User: The target is a bacterial antibiotic acetyltransferase: MLFRARVCIGRFCAIAAGVRFLLPGANHADRGPSTFPFGIFGSPWDSTIDLVLSAPSRGDTVVGNDVWLGYEALVLPGVKIGHGAVIAAASVVASDVAPYTVVAGNPARIVRRRFDDDDVDRLLRAAWWDWPAATITTHARAIMAGTPAELEQIARQIGRPTD

The starting design is a 79-residue minibinder: VKEFKLDGDKEKYKSYFNPKELIIKDGAFVYRYKDPDDPSKTVEHVVISAAEAASLDGEAAYEFEFDGETFTLKVEKIN

Predicted complex (target, then binder):
């Protein structure tokens, strides 16, 4: 059976040089008393190979839309990075990052939120990354420098669902 | 680590434990792992060229294989 590892990256991400996505397959099971992979070695330890091969999958790595990944950030397997998140340079992302959240360090910790909950909800509903390319171009100034409320209004004007 | 023989399939697990990563290098998405025959060496494969990454419009999926393992990089809308 072929192993599958998927890294999904949304649109409009700014991904700096040296950013790395660590793929699954290098992990050891860590719920038991030892992480040593006895089963990959020959007799008498090869009777435990099933425990090595059954180590839990970390799942897909998912980077949302409009995410900024700073210079040489490291993303561990199976992490979900929400839309509009910012990963500071040289950070190690070992846990999921909520939308529109700035994280930094090793392991990365929340530094700040870019917007309050209501405005995050407005941005997620507007979902400007889904707008037609011509609409994004027309409203690029508002996307870059406007407010979440302005983007919500534009989404209504173009007849897109805001739900 | 002592050398052991796995039950006739010793080579099939080498890829499982080889560290693998996708790295952004010179604007390209590059798949990188250690050479199984010389772990002091790194092997790199361009998955998405810098030109492709710069002009990517819409959704795309890239599959690549190493030693019987399949890896996928997918660019898509994330809902």
């Amino acid at each position: 059976m072929l192993f599958r590892a998927r890294v999904c990256i949304g649109r409009f991400c700014a991904i700096a040089a040296g950013v790395r996505f660590l793929l699954p397959g290098a992990n050891h099971a860590d719920r038991g008393p030892s992480t040593f992979p006895f089963g990959i070695f020959g007799s008498p330890w090869d009777s435990t190979i099933d425990l090595v091969l059954s180590a839990p999958s970390r799942g897909d790595t998912v980077v949302g839309n409009d995410v900024w990944l700073g210079y040489e950030a490291l993303v561990l397997p199976g992490v979900k990075i929400g839309h509009g998140a910012v990963i500071a340079a040289a950070s190690v992302v070992a846990s999921d990052v909520a939308p529109y959240t700035v994280v930094a360090g090793n392991p990365a910790r929340i530094v700040r939120r870019r917007f309050d909950d209501d405005d995050v909800d407005r941005l997620l509903r507007a979902a400007w990354w889904d707008w037609p390319a011509a609409t994004i171009t027309t409203h690029a100034r508002a996307i870059m420098a406007g407010t979440p409320a302005e983007l919500e209004q534009i989404a209504r004007q173009i007849g897109r669902p805001t739900d | 680590v002592k050398e052991f023989k796995l039950d006739g399939d010793k080579e099939k697990y080498k890829s499982y434990f080889n560290p693998k990563e996708l790295i952004i290098k010179d604007g390209a998405f590059v798949y990188r792992y250690k050479d199984p025959d010389d772990p002091s060496k790194t092997v790199e494969h361009v998955v998405i060229s810098a030109a492709e990454a710069a002009s990517l419009d819409g959704e795309a999926a890239y599959e690549f294989e190493f030693d019987g393992e399949t890896f996928t990089l997918k660019v898509e809308k994330i809902n």

How does it sit on the target?

Model: It pairs with two target strands through backbone hydrogen bonds. Binder Lys20, Leu22 and Ile24 follow the target from Leu23 to Gly18, while binder Thr70, Thr72, Lys74 and Glu76 follow it from Ala5 to Ile9. A binder helix also rests on target Phe3, Ile40, Ile49 and Val52. All structures and outcomes here are computed, not measured, and real binding may differ.

User: Call the best design so far the parent. Does Y16R/A61G/E63W sacrifice binding strength?

Model: No, predicted strength improves greatly, and this becomes the parent. Binder Trp63 lies against target Arg6 and Cys8, where Glu63 had no stable contact. Binder Gly61 grazes the target around Gly10, and Arg16 keeps target Phe3 but gives up Val52.

The pose shifts: binder Tyr62 and Phe64 now make backbone bonds to target Ile9 and Val7, while binder Thr72 leaves target Ala5 and Arg6. The new strand pairing may explain the gain, though no single mutation can be credited.

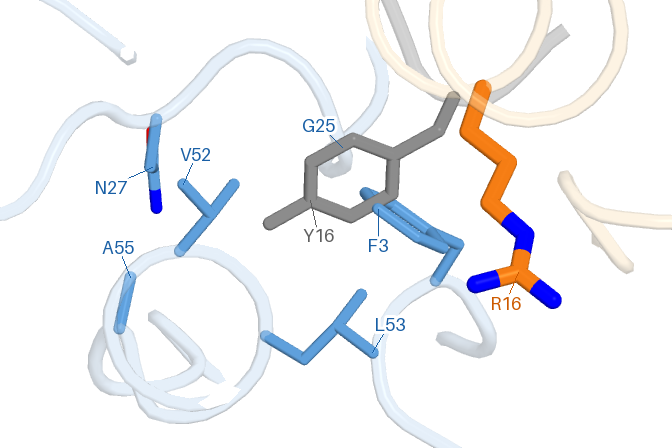
Y16R near target Phe3, Val52 and Leu53, with the old side chain gray, the new one orange and target residues blue. Throughout, dashed lines are the polar contacts of just the one model drawn; the discussion ignores those that don't recur across predictions.

User: Determine whether binding rises after E3K/I23N/E65L.

Model: No, predicted binding falls sharply. In the parent, binder Ile23 rests on target Gly18 and Arg20, binder Glu65 forms a salt bridge with target Arg4 and touches Arg6, and binder Glu3 has no lasting partner. The variant cannot be placed reliably, so lost packing and charge pairing are only possible causes.

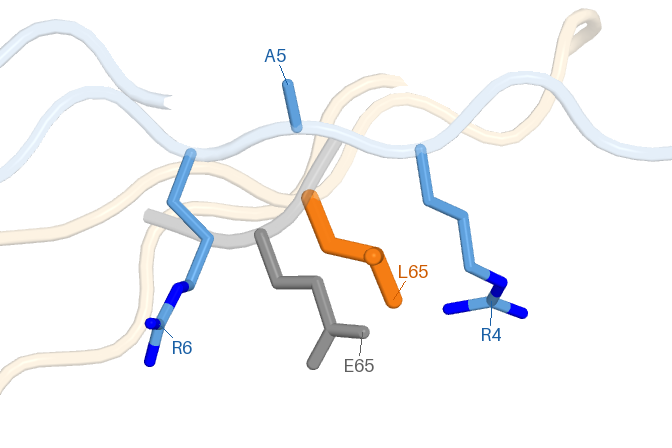
E65L beside target Arg4, Ala5 and Arg6.

User: Does E3M/I24L/F64W retain less affinity than the parent?

Model: Yes, it is predicted to retain less. Binder Leu24 keeps its backbone bonds and its contact with target Ile15 but stops packing against Val19. Binder Trp64 only grazes target Ala5, losing the packing and backbone bond that Phe64 made with target Val7. Binder Met3 just brushes target Trp45. The larger ring may disturb the strand pairing, since binder Phe66 also loses its bond to target Ala5.

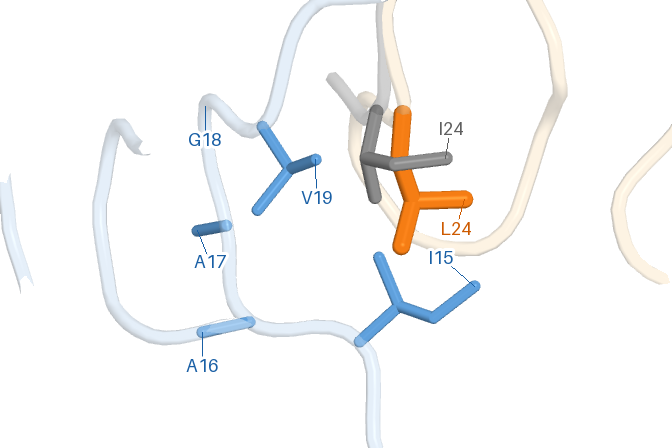
I24L beside target Ile15, Gly18 and Val19.

User: Claim: E3M alone makes a better binder than the parent. Agree or disagree?

Model: Disagree; it is predicted to be about equal, so the parent stays. Neither Glu3 nor Met3 on the binder holds a target contact here. That points to I24L, F64W or both as the trouble in the previous round.

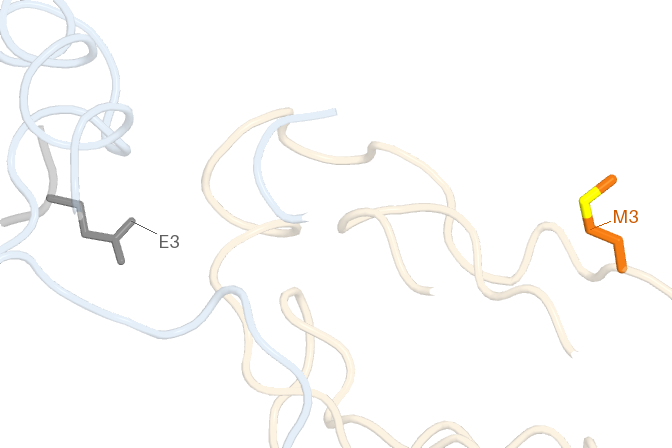
E3M with the old binder laid onto the new pose and no target residue close enough to draw.

User: Does E21A sacrifice binding strength?

Model: No, modelled strength is roughly preserved, and the parent is unchanged. Binder Glu21 formed a salt bridge with target Arg20, whereas Ala21 touches target Leu22. Binder Arg32 also ceases to sit near target Arg20, so reduced repulsion may offset the lost attraction.

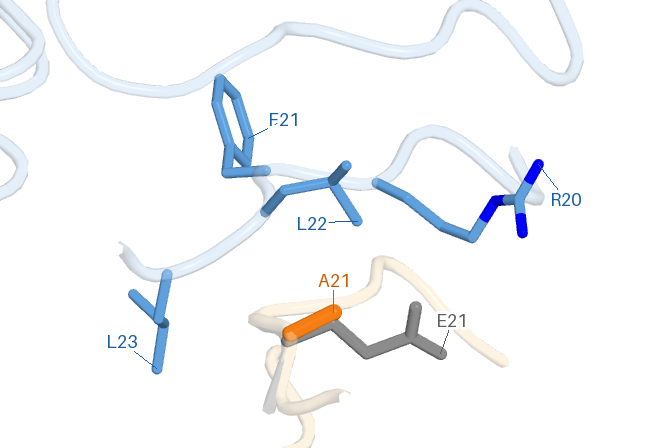
E21A beside target Arg20, Phe21, Leu22 and Leu23.

User: Determine whether binding rises after S40D/E59D.

Model: Yes, predicted binding rises, and both mutations carry forward. Binder Glu59 only skimmed target Arg11 and Phe12. The shorter Asp59 makes a salt bridge and a backbone hydrogen bond with that arginine and packs against the phenylalanine. Binder Phe17 also gains target Leu2. Binder position 40 has no stable contact either way, so a closer fit at 59 is the likelier cause, though it is not isolated.

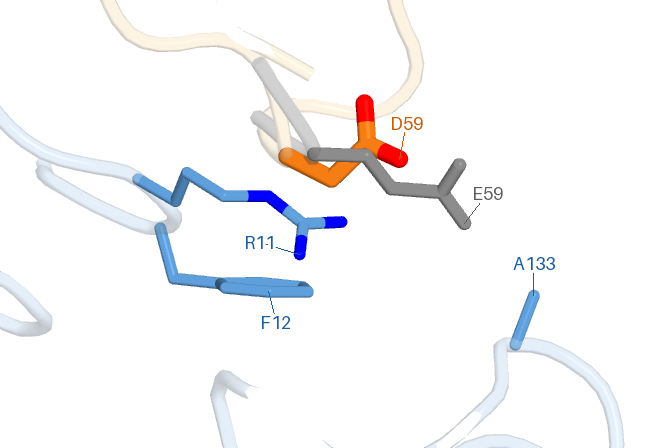
E59D beside target Arg11, Phe12 and Ala133.

User: Does R16D/K20V/I23S retain less affinity than the parent?

Model: Yes, far less is expected, and no reliable pose emerges. In the parent, binder Arg16 touches target Phe3, binder Lys20 holds target Leu23, and binder Ile23 covers target Gly18 and Arg20. This round and the second both make position 23 polar and both lose a dependable pose. That suggests its nonpolar packing matters, although other mutations came along each time.

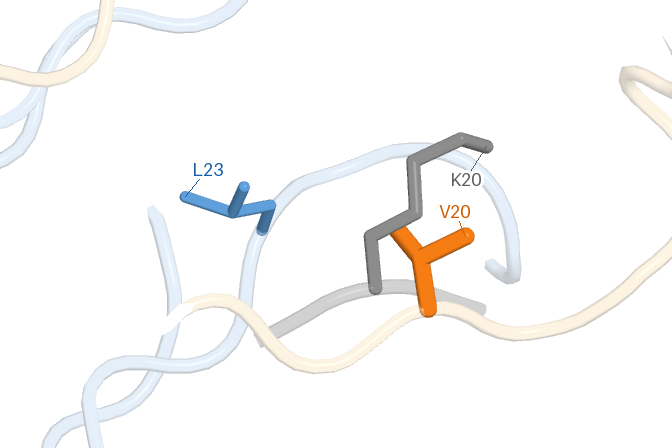
K20V near target Leu23, with the variant laid onto the earlier design's pose.

User: Claim: Y31L makes a better binder than the parent. Agree or disagree?

Model: Agree, it is predicted to bind better and becomes the parent. Binder Tyr31 packed against target Leu23. Leu31 hardly reaches that residue, but binder Leu22 now packs against it. A smaller nonpolar side chain may leave its neighbour room to settle.

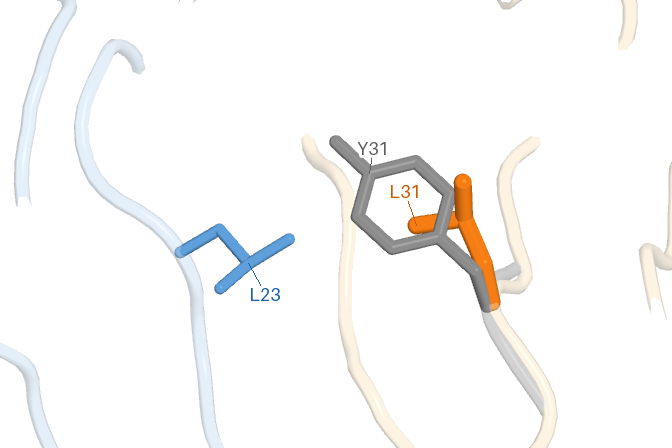
Y31L beside target Leu23.

User: Does K14S sacrifice binding strength?

Model: Yes, computed strength drops. Binder Lys14 lay against target Phe41, while Ser14 instead makes a backbone bond to target Ile40. Farther away, binder Gly58 gains a backbone bond to target Phe12, but binder Phe66 leaves target Leu23 and Pro24. Lysine's long carbon chain may provide packing that serine cannot.

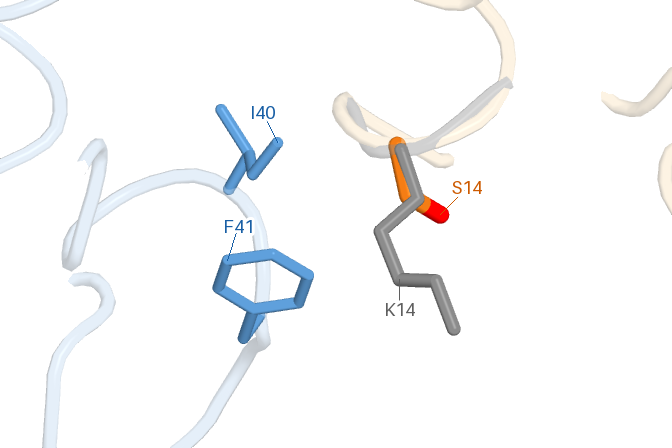
K14S beside target Ile40 and Phe41.

User: Determine whether binding rises after Y62F.

Model: No, it falls steeply in the prediction. Binder Tyr62 made a backbone bond to target Ile9, whereas Phe62 only brushes target Val7 and Ile9. A salt bridge to target Arg11 goes and one to Arg4 appears. The strand pairing seems to loosen, but the contacts do not explain why removing a side-chain hydroxyl would do that.

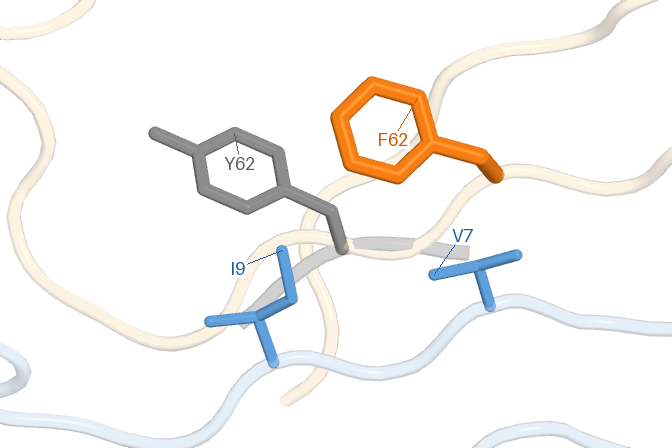
Y62F near target Val7 and Ile9, with the old binder laid onto the new pose.

User: Does R16A/K20L/F66Y retain less affinity than the parent?

Model: Yes, its predicted affinity is much lower. Binder Ala16 loses target Phe3 and only skims Gly25 and Ala26. Binder Tyr66 keeps target Phe3 and Ala5 but loses Leu23 and Pro24, while binder Leu20 preserves the lysine's contacts. Binder Phe17 also leaves target Phe3. A shorter side chain at 16 and a polar hydroxyl at 66 could each suit this nonpolar patch poorly.

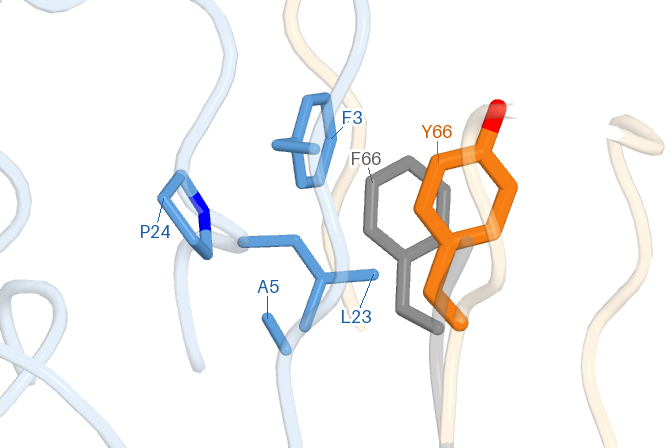
F66Y among target Phe3, Ala5, Leu23 and Pro24.

User: Claim: L31F/E69L makes a better binder than the parent. Agree or disagree?

Model: Disagree; it is predicted to bind far worse. Binder Phe31 presses on target Leu23, and binder Leu22 loses target Val7 and Leu23. This fits the idea that a ring at 31 crowds its neighbour. However, binder Leu69 also loses the contact Glu69 had with target Phe3, so either mutation could be responsible.

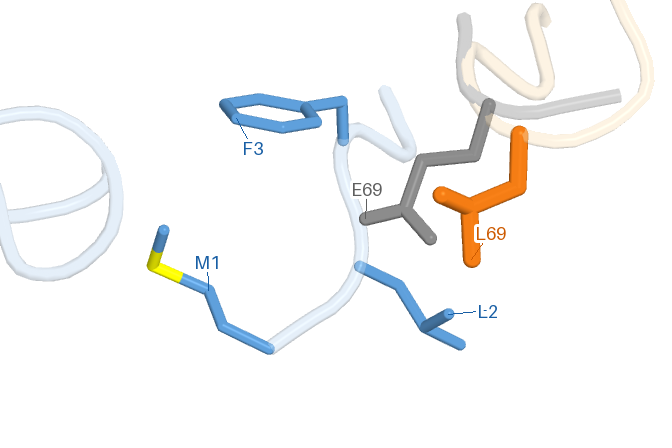
E69L near target Met1, Leu2 and Phe3.

User: Does Y13I/K14L/G68W sacrifice binding strength?

Model: Yes, the prediction is weaker binding. Binder Ile13 keeps the tyrosine's contacts with target Ile40, Ile49 and Leu53, and binder Leu14 trades target Phe41 for Ile40. Binder Trp68 keeps its backbone bond and adds packing against target Phe3, Pro24 and Gly25. Yet binder Phe17 and Phe66 both lose target Phe3, so the new ring may displace existing contacts.

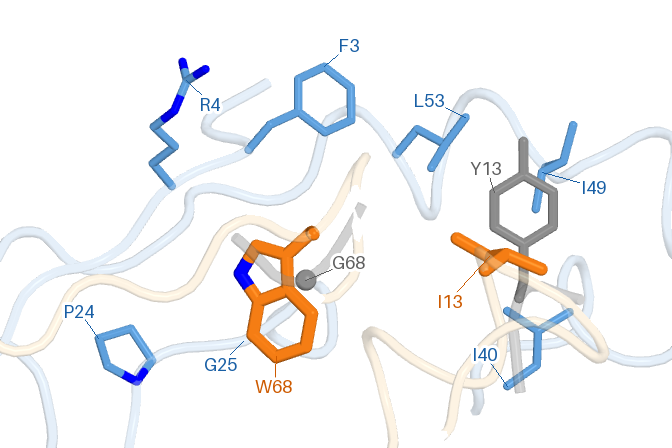
G68W and Y13I with target Phe3, Pro24, Gly25, Ile40, Ile49 and Leu53.

User: Determine whether binding rises after E65L/G68S.

Model: No, modelled binding falls. Binder Leu65 extends the glutamate's contact with target Arg6 to Arg4 and Ala5, and binder Ser68 adds packing and a hydrogen bond to target Phe3. Meanwhile, binder Arg16 loses target Phe3, and binder Phe66 loses target Leu23 and Pro24. Those losses may outweigh the additions.

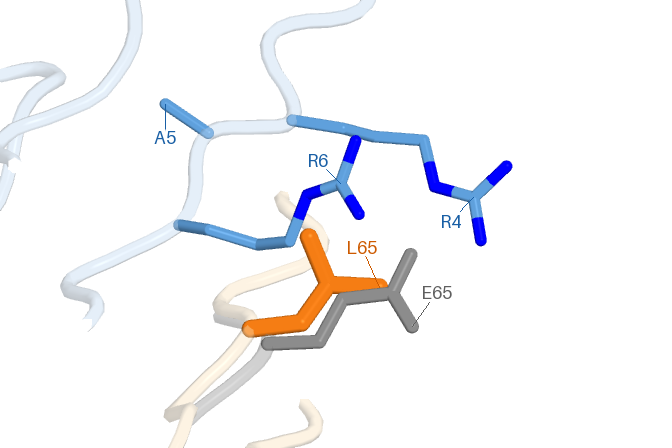
E65L alongside target Arg4, Ala5 and Arg6.

User: Does D59H retain less affinity than the parent?

Model: No, it is expected to retain about the same, and the parent stays. Binder His59 still packs against target Phe12 but lacks the aspartate's salt bridge to target Arg11. That suggests the bridge is dispensable when the packing remains.

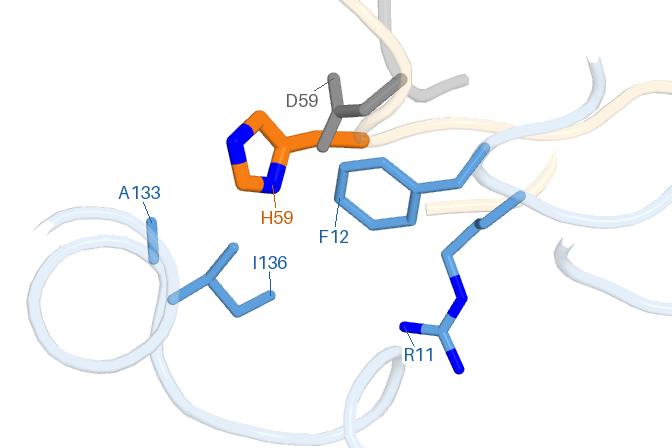
D59H near target Arg11, Phe12, Ala133 and Ile136.

User: Which design comes out best overall?

Model: The one carrying Y16R/Y31L/S40D/E59D/A61G/E63W. It has a confidently modelled interface and is predicted to bind far better than the start.

Its sequence is: VKEFKLDGDKEKYKSRFNPKELIIKDGAFVLRYKDPDDPDKTVEHVVISAAEAASLDGDAGYWFEFDGETFTLKVEKIN

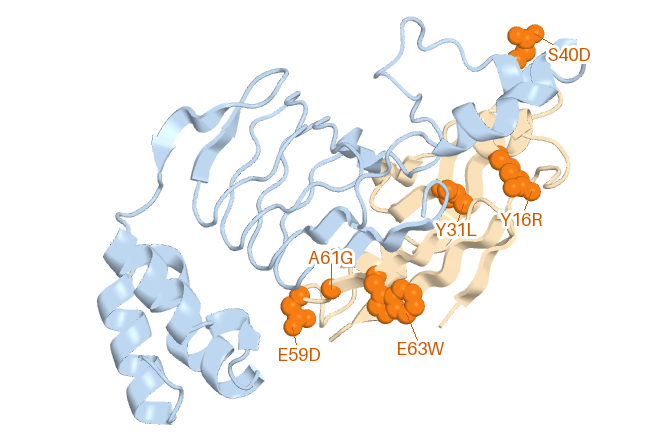
The whole final complex, with the target pale blue, the binder pale orange and side chains that differ from the start as orange spheres.

User: What does this target want from a binder?

Model: The predictions favor backbone pairing along both target strands, supported by nonpolar side chains. On one side, binder Leu22, Ile23 and Ile24 follow target Gly18 to Leu23, helped by leucine at binder position 31. On the other, binder Tyr62, Phe64, Phe66 and Gly68 pair with target Ile9, Val7, Ala5 and Phe3. That arrangement arrives with binder Arg16, Gly61 and Trp63 together.

In the binder helix, they favor long or aromatic side chains at 13, 14, 16 and 17, covering target Phe3, Ile40, Phe41 and Leu53. Binder position 59 can use aspartate or histidine against target Phe12, and the salt bridges from binder 21 and 59 each look optional.

The clearest things to avoid on the binder are phenylalanine at 62 and serine at 14. Combined mutations also caution against polar residues at 23, short ones at 16, a ring at 31, and enlarging 64, 66 or 68. Added contacts bring no predicted gain in the variants where binder Phe66 loses its hold on target Pro24.